The target is a halobacterial output domain-containing protein from Natronorubrum, and the sequence used here may be just one domain of it. The site in question spans short helices and their neighboring loops, where nonpolar side chains lie among acidic residues and exposed backbone. The binder is a nanobody, numbered sequentially along its chain rather than by an antibody scheme. All structures and binding outcomes here are computed, not measured.

Target sequence: MSQLDSLEEGGTILLQSADEVEFDEQHERYRVSYDPSVDDTSLAVVTAIGVASRTDPTRLPPLYDAVDPTALDSIFSEAQNSCQVSFRYTDFDVTVSDIGVVTCTPVTAE

Starting nanobody: QVQLVETGGGLVQPGGSLRLSCTASGFPFGYSIMTWYRQAPGKQRELVAVISPNGNRTNYTDSVRGRFTISRDNTKNMVYLQMNSLKPEDTAVYYCNVLTSNSWGQGTQVTVSS

In silico complex, binder last:
Amino acid sequence: MSQLDSLEEGGTILLQSADEVEFDEQHERYRVSYDPSVDDTSLAVVTAIGVASRTDPTRLPPLYDAVDPTALDSIFSEAQNSCQVSFRYTDFDVTVSDIGVVTCTPVTAE
Amino acid sequence: QVQLVETGGGLVQPGGSLRLSCTASGFPFGYSIMTWYRQAPGKQRELVAVISPNGNRTNYTDSVRGRFTISRDNTKNMVYLQMNSLKPEDTAVYYCNVLTSNSWGQGTQVTVSS
Repeated sequence: MSQLDSLEEGGTILLQSADEVEFDEQHERYRVSYDPSVDDTSLAVVTAIGVASRTDPTRLPPLYDAVDPTALDSIFSEAQNSCQVSFRYTDFDVTVSDIGVVTCTPVTAE
Repeated sequence: QVQLVETGGGLVQPGGSLRLSCTASGFPFGYSIMTWYRQAPGKQRELVAVISPNGNRTNYTDSVRGRFTISRDNTKNMVYLQMNSLKPEDTAVYYCNVLTSNSWGQGTQVTVSS
């Protein structure tokens, strides 16, 4: 089964370097680990949010309204520095780290 | 407003090749993840290929990996799908799209039959 064929099963994995988006019950957030030298960070973000929200990626709001995807990809394409970027996309707070991890924390009104 | 126009479909024999083109407008194309989907009669639309905004990263569904190649030309706002070694099961209407948009073009029909 290809990563692209999982759409009917609650989400599509668009990444070559990752098999799943996981839910971290301890921190109540979704997480994907990927290889930035293989997959662009913007694709990892869209993948993580699509799985977390159970939404076909083509039905998500445009990523470029939340963050500059080419700048995001450029920042993390090089293996260096302890850089972390956070932004709001859809109903999630998204954090990208330089170690190739995207986390998506649901925004709640509690 | 997002506009997507697919061309290049047609009738081809098994083992043949086609190259699909997609002209895109109404959004910042160079910042966008672009895709090809296909929908066969009586089936759900399935994602076929995806390409990163700068074109350096791609991924494919297993059934087309090694046979199809997605590419883009950001100077012309175009996306392409090179389809080689076509099989009857590739018969479908093919759609390009921007990954994070609900806008769809009319698609282009690909029919693989002897």

In the starting model, the binder's CDR1 lies against target S42, L43, Y64, P69 and T70. CDR2 makes polar contacts with target L14, Q16 and the stretch from S37 to D40. CDR3 sits against target L14, V46 and the segment from P57 to L63. Each candidate introduces mutations into the best nanobody so far, called the parent sequence, and is compared with it.

## Candidate 1: F27W and T100I

The predicted interaction between the target and the F27W/T100I variant suffers. In the parent sequence, binder F27 in CDR1 only grazes target Y64, while binder T100 in CDR3 nestles against target V46, L60 and P62 and hydrogen-bonds to the L63 backbone. Both replacements add bulk, and isoleucine lacks threonine's hydroxyl. The variant cannot be placed reliably on the target, and either mutation could be responsible.

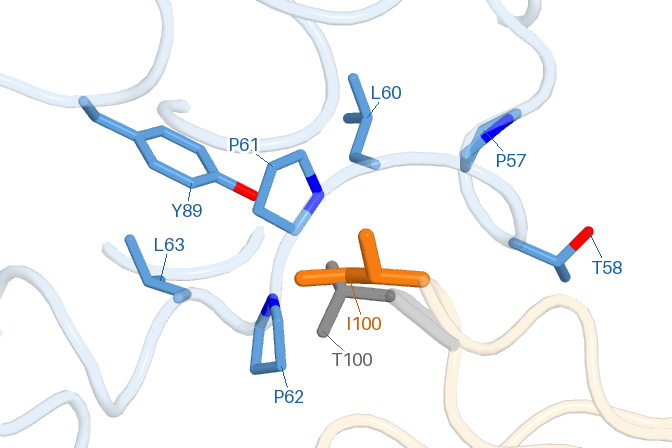
T100I laid onto the parent's pose near target L60, P62 and L63, with the old side chain gray, the new one orange and target residues blue. Throughout, dashed lines are the polar contacts of just the one model drawn; the discussion ignores those that don't recur across predictions.

## Candidate 2: N59F

Engineered into the parent sequence, the N59F mutation loosens predicted binding. Binder N59 in CDR2 hydrogen-bonds to the backbone of target L14 and rests against Q16. Phenylalanine is larger and cannot make that bond, which may be why no dependable binding arrangement emerges.

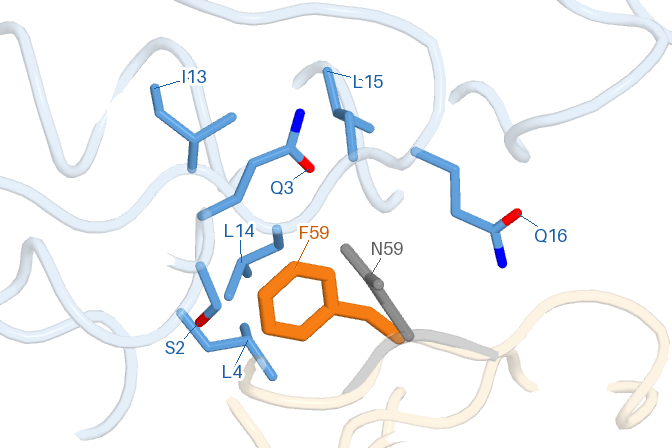
N59F laid onto the parent's pose near target L14, L15 and Q16.

## Candidate 3: P28F, G30D and I33A

One would expect the P28F/G30D/I33A variant to bind more weakly than the parent sequence. These CDR1 positions meet different target residues: P28 lies against Y64, G30 skims T70, and I33 covers S42 and L43. The variant's placement is uncertain. Alanine gives up nonpolar surface and aspartate brings negative charge toward an acidic target, but the three effects cannot be separated.

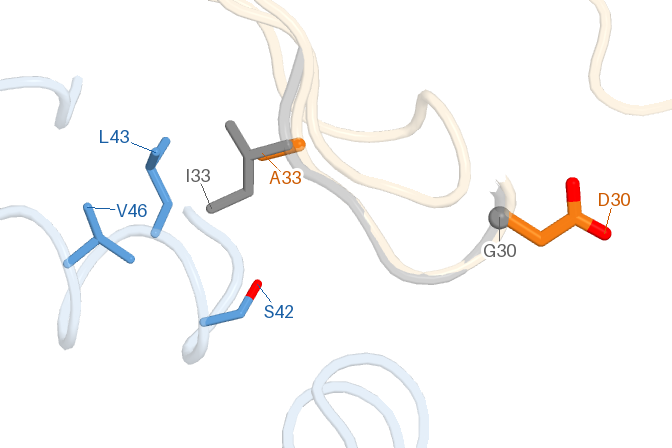
I33A and G30D laid onto the parent's pose, with target S42, L43 and V46.

## Candidate 4: Y31R and T100S

Together, Y31R and T100S are expected to weaken binding. Arginine replaces the CDR1 ring that lies on target P69 and T70. Serine keeps a hydroxyl in CDR3 but loses the methyl group from a spot beside target V46, L60 and P62. With no trustworthy model of the complex, neither loss can be singled out.

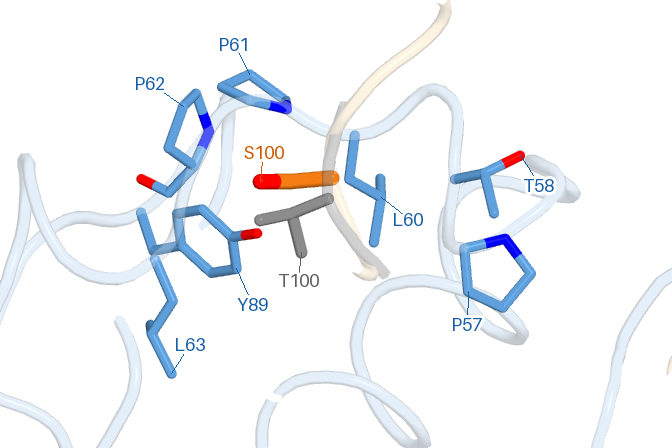
T100S laid onto the parent's pose near target L60, P62 and L63.

## Candidate 5: I33F

With I33F, binding to the target drops, per the model. Binder I33 fits against the helical target residues S42 and L43, whereas the phenylalanine variant finds no convincing position. Both side chains are hydrophobic, so the likely problem is the size and flat shape of the ring.

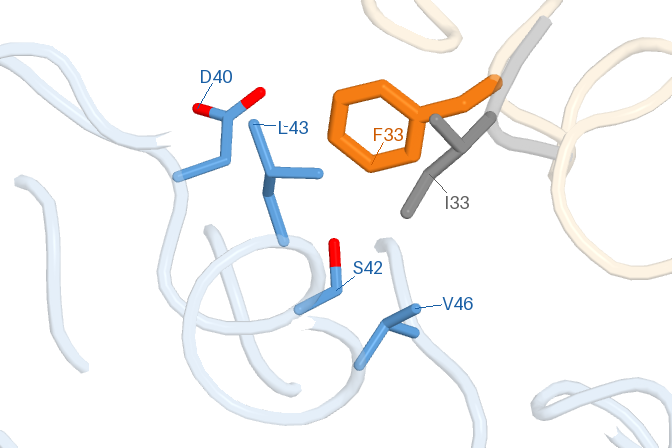
I33F beside target D40, S42, L43 and V46.

## Candidate 6: T100P

Given T100P, the variant is expected to fall short of the parent sequence in binding, and its placement is again unreliable. Proline removes the hydroxyl that reaches the target L63 backbone and restricts the shape of CDR3. The spot beside target V46 and L60 seems sensitive to both side-chain fit and loop geometry.

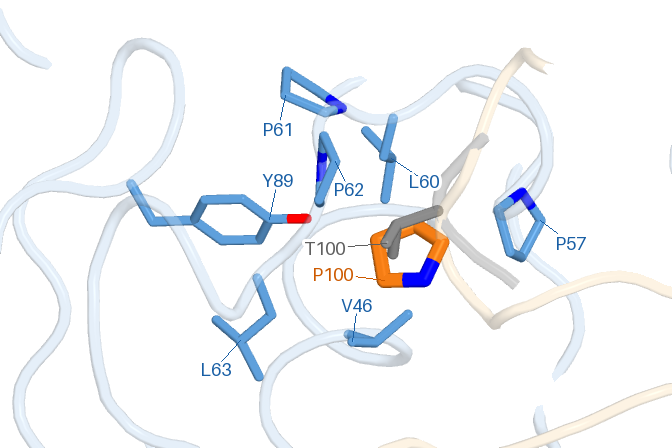
T100P near target V46, L60, P62 and L63.

## Candidate 7: G30S, Y31H and S101G

The predicted interaction between the target and the G30S/Y31H/S101G variant benefits greatly. Binder S30, like the glycine before it, only brushes target T70. Binder H31 hydrogen-bonds to target D68 and T70, where tyrosine simply lay against the surface. In CDR3, G101 keeps the backbone hydrogen bond to target T58 and adds one to L60, perhaps because glycine lets the loop bend closer. Binder R57 also gains a bond to the target P36 backbone.

The credit cannot be divided, and all three mutations enter the parent sequence.

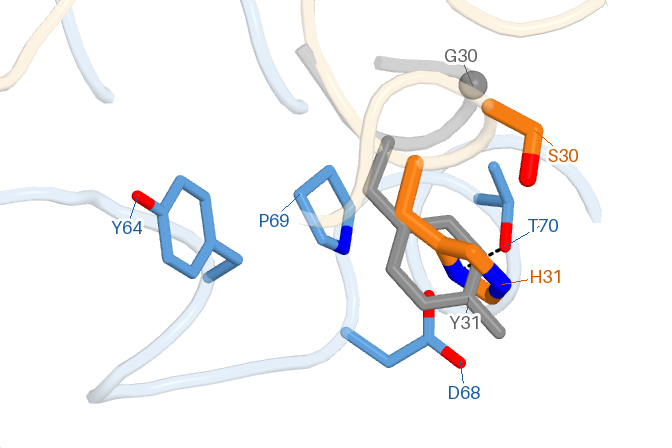
Y31H and G30S with target Y64, D68, P69 and T70.

## Candidate 8: P53L and R57K

Engineered into the parent sequence, the CDR2 mutations P53L and R57K tighten predicted binding. Leucine extends the proline's contact with target T70 to P69. Lysine keeps arginine's salt bridge to target D40 and its bond to the P36 backbone, and also lies along V38 and D39. Either broader contact could outweigh the loss of binder V50's contact with target L43. Both mutations are carried forward.

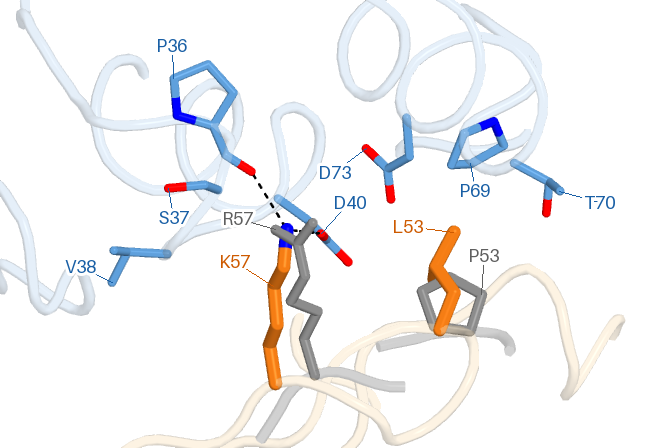
R57K and P53L with target P36, V38, D40, P69 and T70.

## Candidate 9: H31Y and N56R

One would expect the H31Y/N56R variant to bind more tightly than the parent sequence. The restored binder Y31 trades histidine's hydrogen bonds for contact across target Y64, D68 and P69. In CDR2, N56 only skirted target D40, and R56 has no lasting partner, though its charge may suit the acidic surface from a distance.

Both mutations are kept. Binder T100 loses its bond to the target L63 backbone and binder N102 leaves target R59, so those contacts appear dispensable, as do the histidine's bonds.

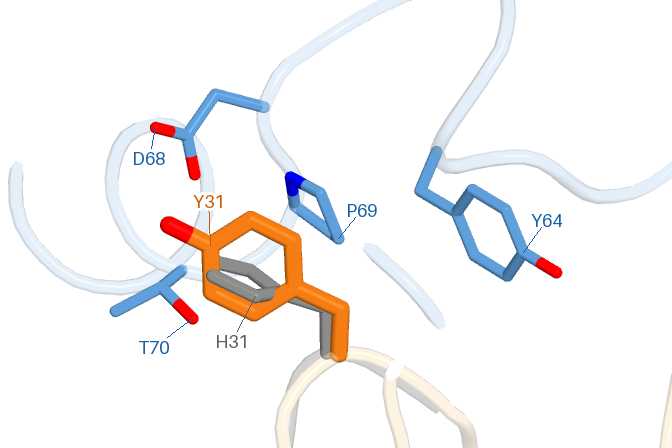
H31Y with target Y64, D68, P69 and T70.

## Candidate 10: K57R and G101S

K57R and G101S, which both restore starting residues, are expected to weaken binding. Binder R57 retains the salt bridge to target D40 but shifts its backbone partner from P36 to S37 and leaves D39. Binder S101 makes a backbone hydrogen bond to target T58, which glycine now only skims, and binder N102 regains target R59. The contacts do not show which reversal is costly, and the parent sequence stands.

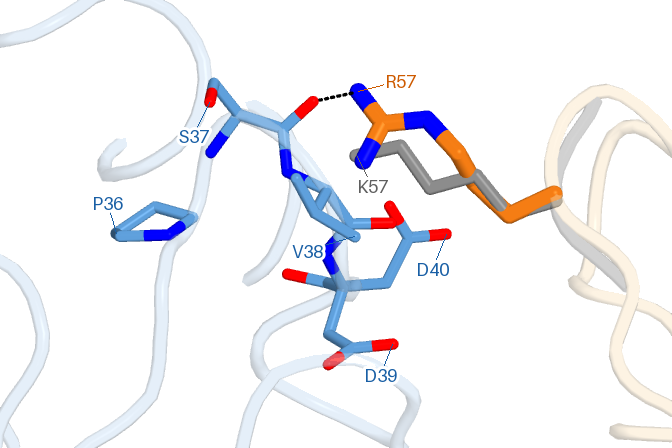
K57R with target P36, S37, V38, D39 and D40.

## Candidate 11: N102D

With N102D, binding to the target rises, per the model. This CDR3 position makes the same backbone hydrogen bond to target T58 before and after, so the contacts do not explain the gain. Attraction to nearby target R59 is plausible, although no salt bridge is seen. D102 joins the parent sequence.

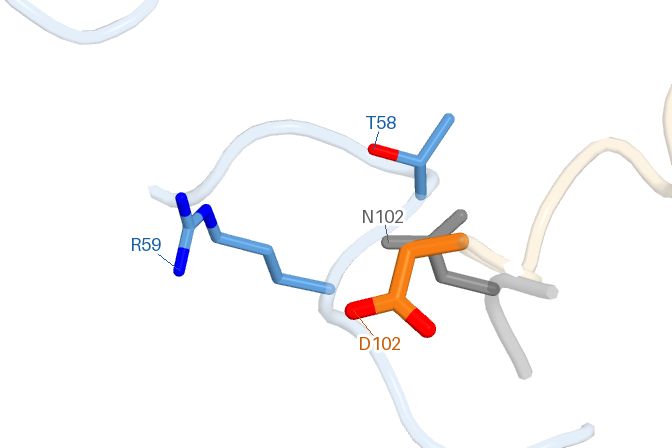
N102D beside target T58 and R59.

## Candidate 12: L99I

Given L99I, the variant is expected to fall far short of the parent sequence in binding. Both residues at this CDR3 position touch target L14, V46 and P57 and form a backbone hydrogen bond with T58. The unchanged contacts offer no explanation, but isoleucine branches closer to the backbone and may fit this nonpolar patch less well.

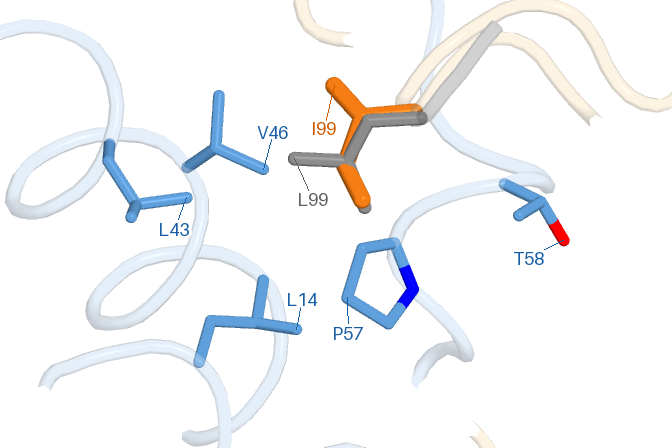
L99I among target L14, L43, V46, P57 and T58.

## Candidate 13: L99G

The predicted interaction between the target and the L99G variant suffers badly. Glycine removes the whole side chain that meets target L14, V46 and P57, and the complex can no longer be modelled with confidence. Taken with L99I, this suggests that the patch needs both the volume and the shape of leucine.

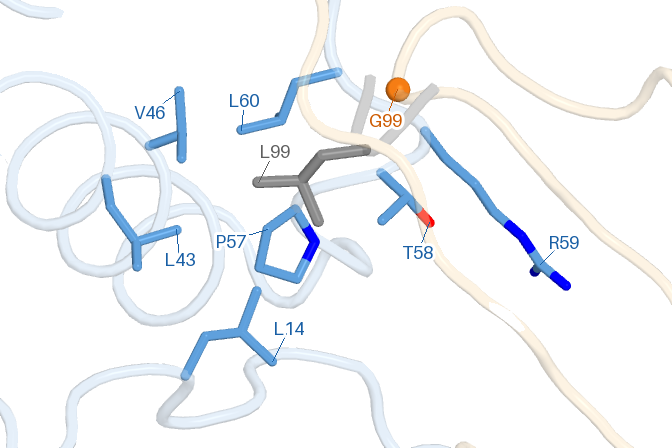
L99G among target L14, V46, P57 and T58.

## Candidate 14: S52G

Engineered into the parent sequence, the S52G mutation tightens predicted binding. Binder S52 in CDR2 presses against target D40 without the hydrogen bond it made at the start, and glycine hardly reaches that residue. Less contact does not itself explain a gain, but removing the side chain may relieve crowding near the salt bridge from binder K57. G52 is carried forward.

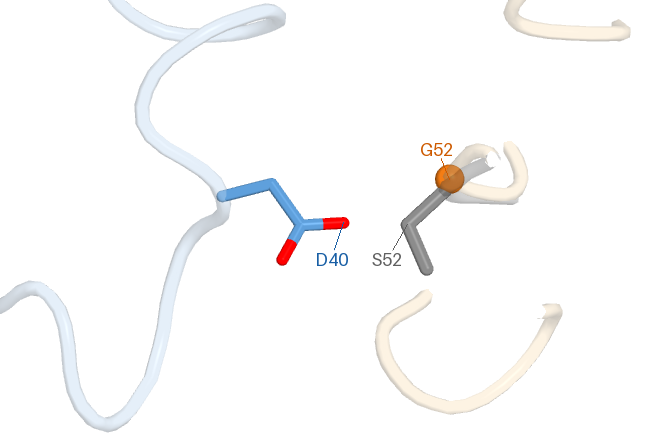
S52G beside target D40.

## Candidate 15: Y31R

One would expect the Y31R variant to bind about as tightly as the parent sequence. Arginine keeps tyrosine's contact with target Y64 but loses P69, a cost that its charge near target D68 might offset. This tolerance casts suspicion on T100S in candidate 4, although the background has since changed. The parent sequence keeps Y31.

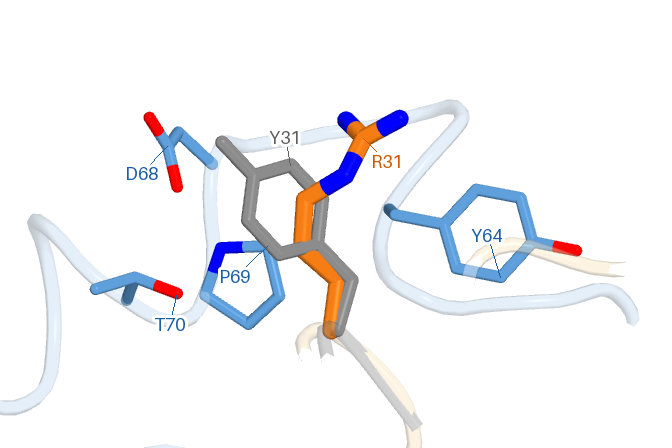
Y31R with target Y64, D68, P69 and T70.

## Candidate 16: L53S, G55R and K57R

The CDR2 mutations L53S, G55R and K57R are together expected to weaken binding sharply. Serine loses leucine's contact with target P69 and only grazes T70, while binder Y31 comes away from target Y64 and P69. Binder position 55 has no stable partner before or after, and R57 preserves the links to target P36 and D40.

CDR3 gains hydrogen bonds to the target backbone at T58, L60 and L63, but these do not compensate. The lost nonpolar contact is a plausible cause, though no mutation is isolated.

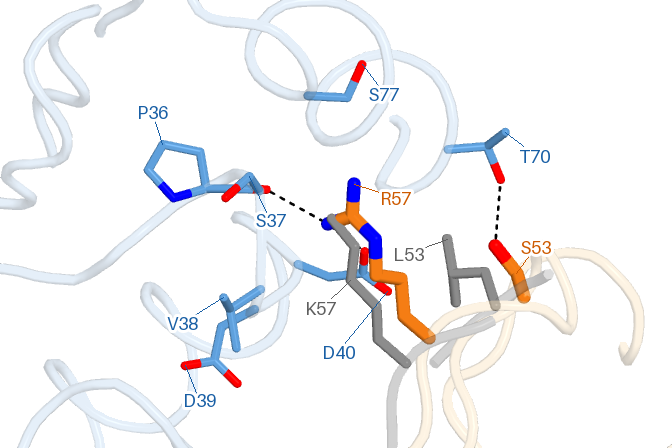
K57R and L53S with target P36, S37, V38, D40 and T70.

## Candidate 17: Y31F and T100Y

With Y31F and T100Y, binding to the target drops steeply, per the model. Binder F31 preserves tyrosine's contacts with target Y64 and P69, whereas binder Y100 keeps V46 but loses L60. Since position 31 tolerates even arginine, the likelier cause is a ring too large for threonine's place.

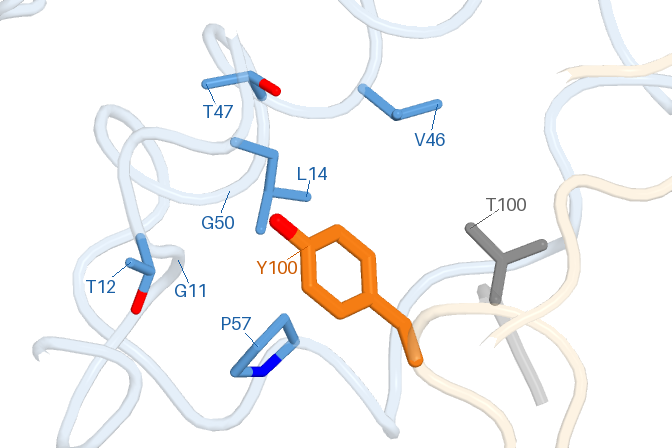
T100Y near target L14, V46, T47 and P57.

## Candidate 18: S30N

Given S30N, the variant is expected to roughly equal the parent sequence in binding. Serine and asparagine alike make only glancing contact with target T70, so this CDR1 position probably contributes little directly. S30 stays.

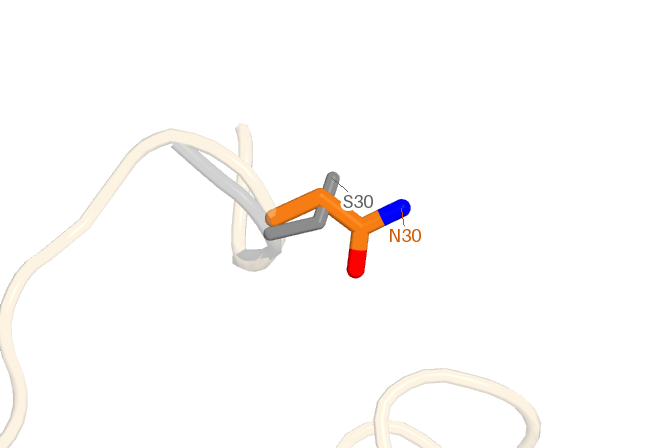
S30N, with no target residue close enough to be drawn.

## Candidate 19: G101Y

The predicted interaction between the target and the G101Y variant suffers severely. Binder G101 only brushes target P57 and T58. Tyrosine reaches target P62 and Y64 and hydrogen-bonds to Y64 and the T58 backbone, while binder D102 gains contacts with target T58 and R59. These additions do not explain the loss. CDR3 may depend on glycine's flexibility, which would also fit the results for serine here.

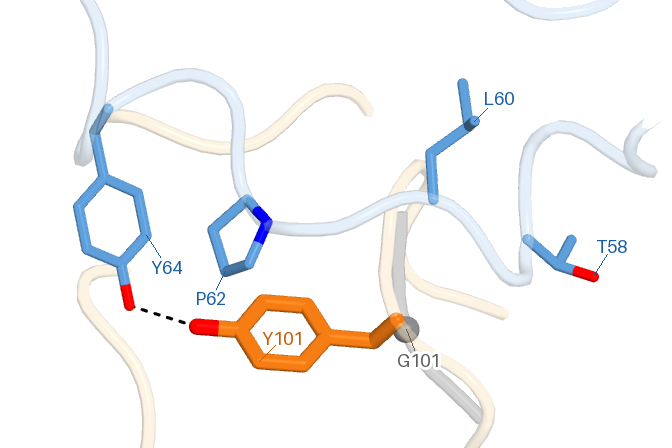
G101Y with target T58, L60, P62 and Y64.

## What the predictions favor

The best design is candidate 14, which carries G30S, S52G, P53L, N56R, R57K, S101G and N102D. It is predicted to bind far better than the starting nanobody, with a confidently modelled interface.

Final nanobody: QVQLVETGGGLVQPGGSLRLSCTASGFPFSYSIMTWYRQAPGKQRELVAVIGLNGRKTNYTDSVRGRFTISRDNTKNMVYLQMNSLKPEDTAVYYCNVLTGDSWGQGTQVTVSS

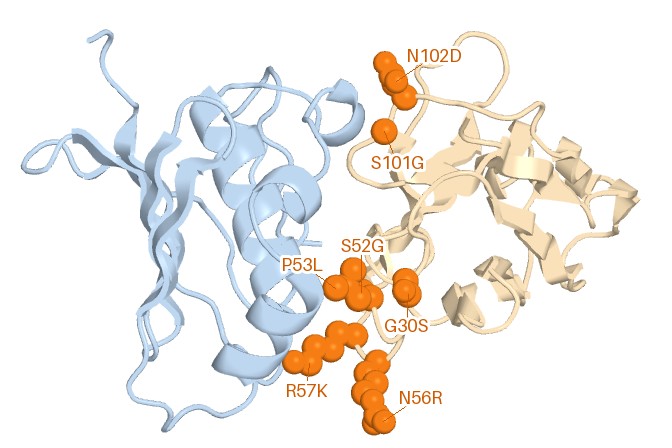
The final complex, with the target pale blue, the binder pale orange and side chains that differ from the start as orange spheres.

The predictions favor a closely fitted CDR3: leucine at 99 against target L14, V46 and P57, threonine at 100 against V46 and L60, a flexible glycine at 101, and aspartate at 102 near target R59. Binder framework residues Y37 and W104 support this region by contacting target T58.

In CDR2, they favor a positive charge at 57 for target D40, probably lysine, with glycine nearby at 52. Asparagine at 59 suits the target L14 backbone, and leucine at 53 covers target P69 and T70. In CDR1, isoleucine at 33 suits target S42 and L43, while positions 30 and 31 allow some variation.

The changes to avoid are aromatic rings at binder positions 33, 59 and 101, and probably 100, along with proline at 100 and any shrinking or rebranching of L99. Against this target, side-chain shape and loop freedom appear to matter more for predicted binding than added contacts do.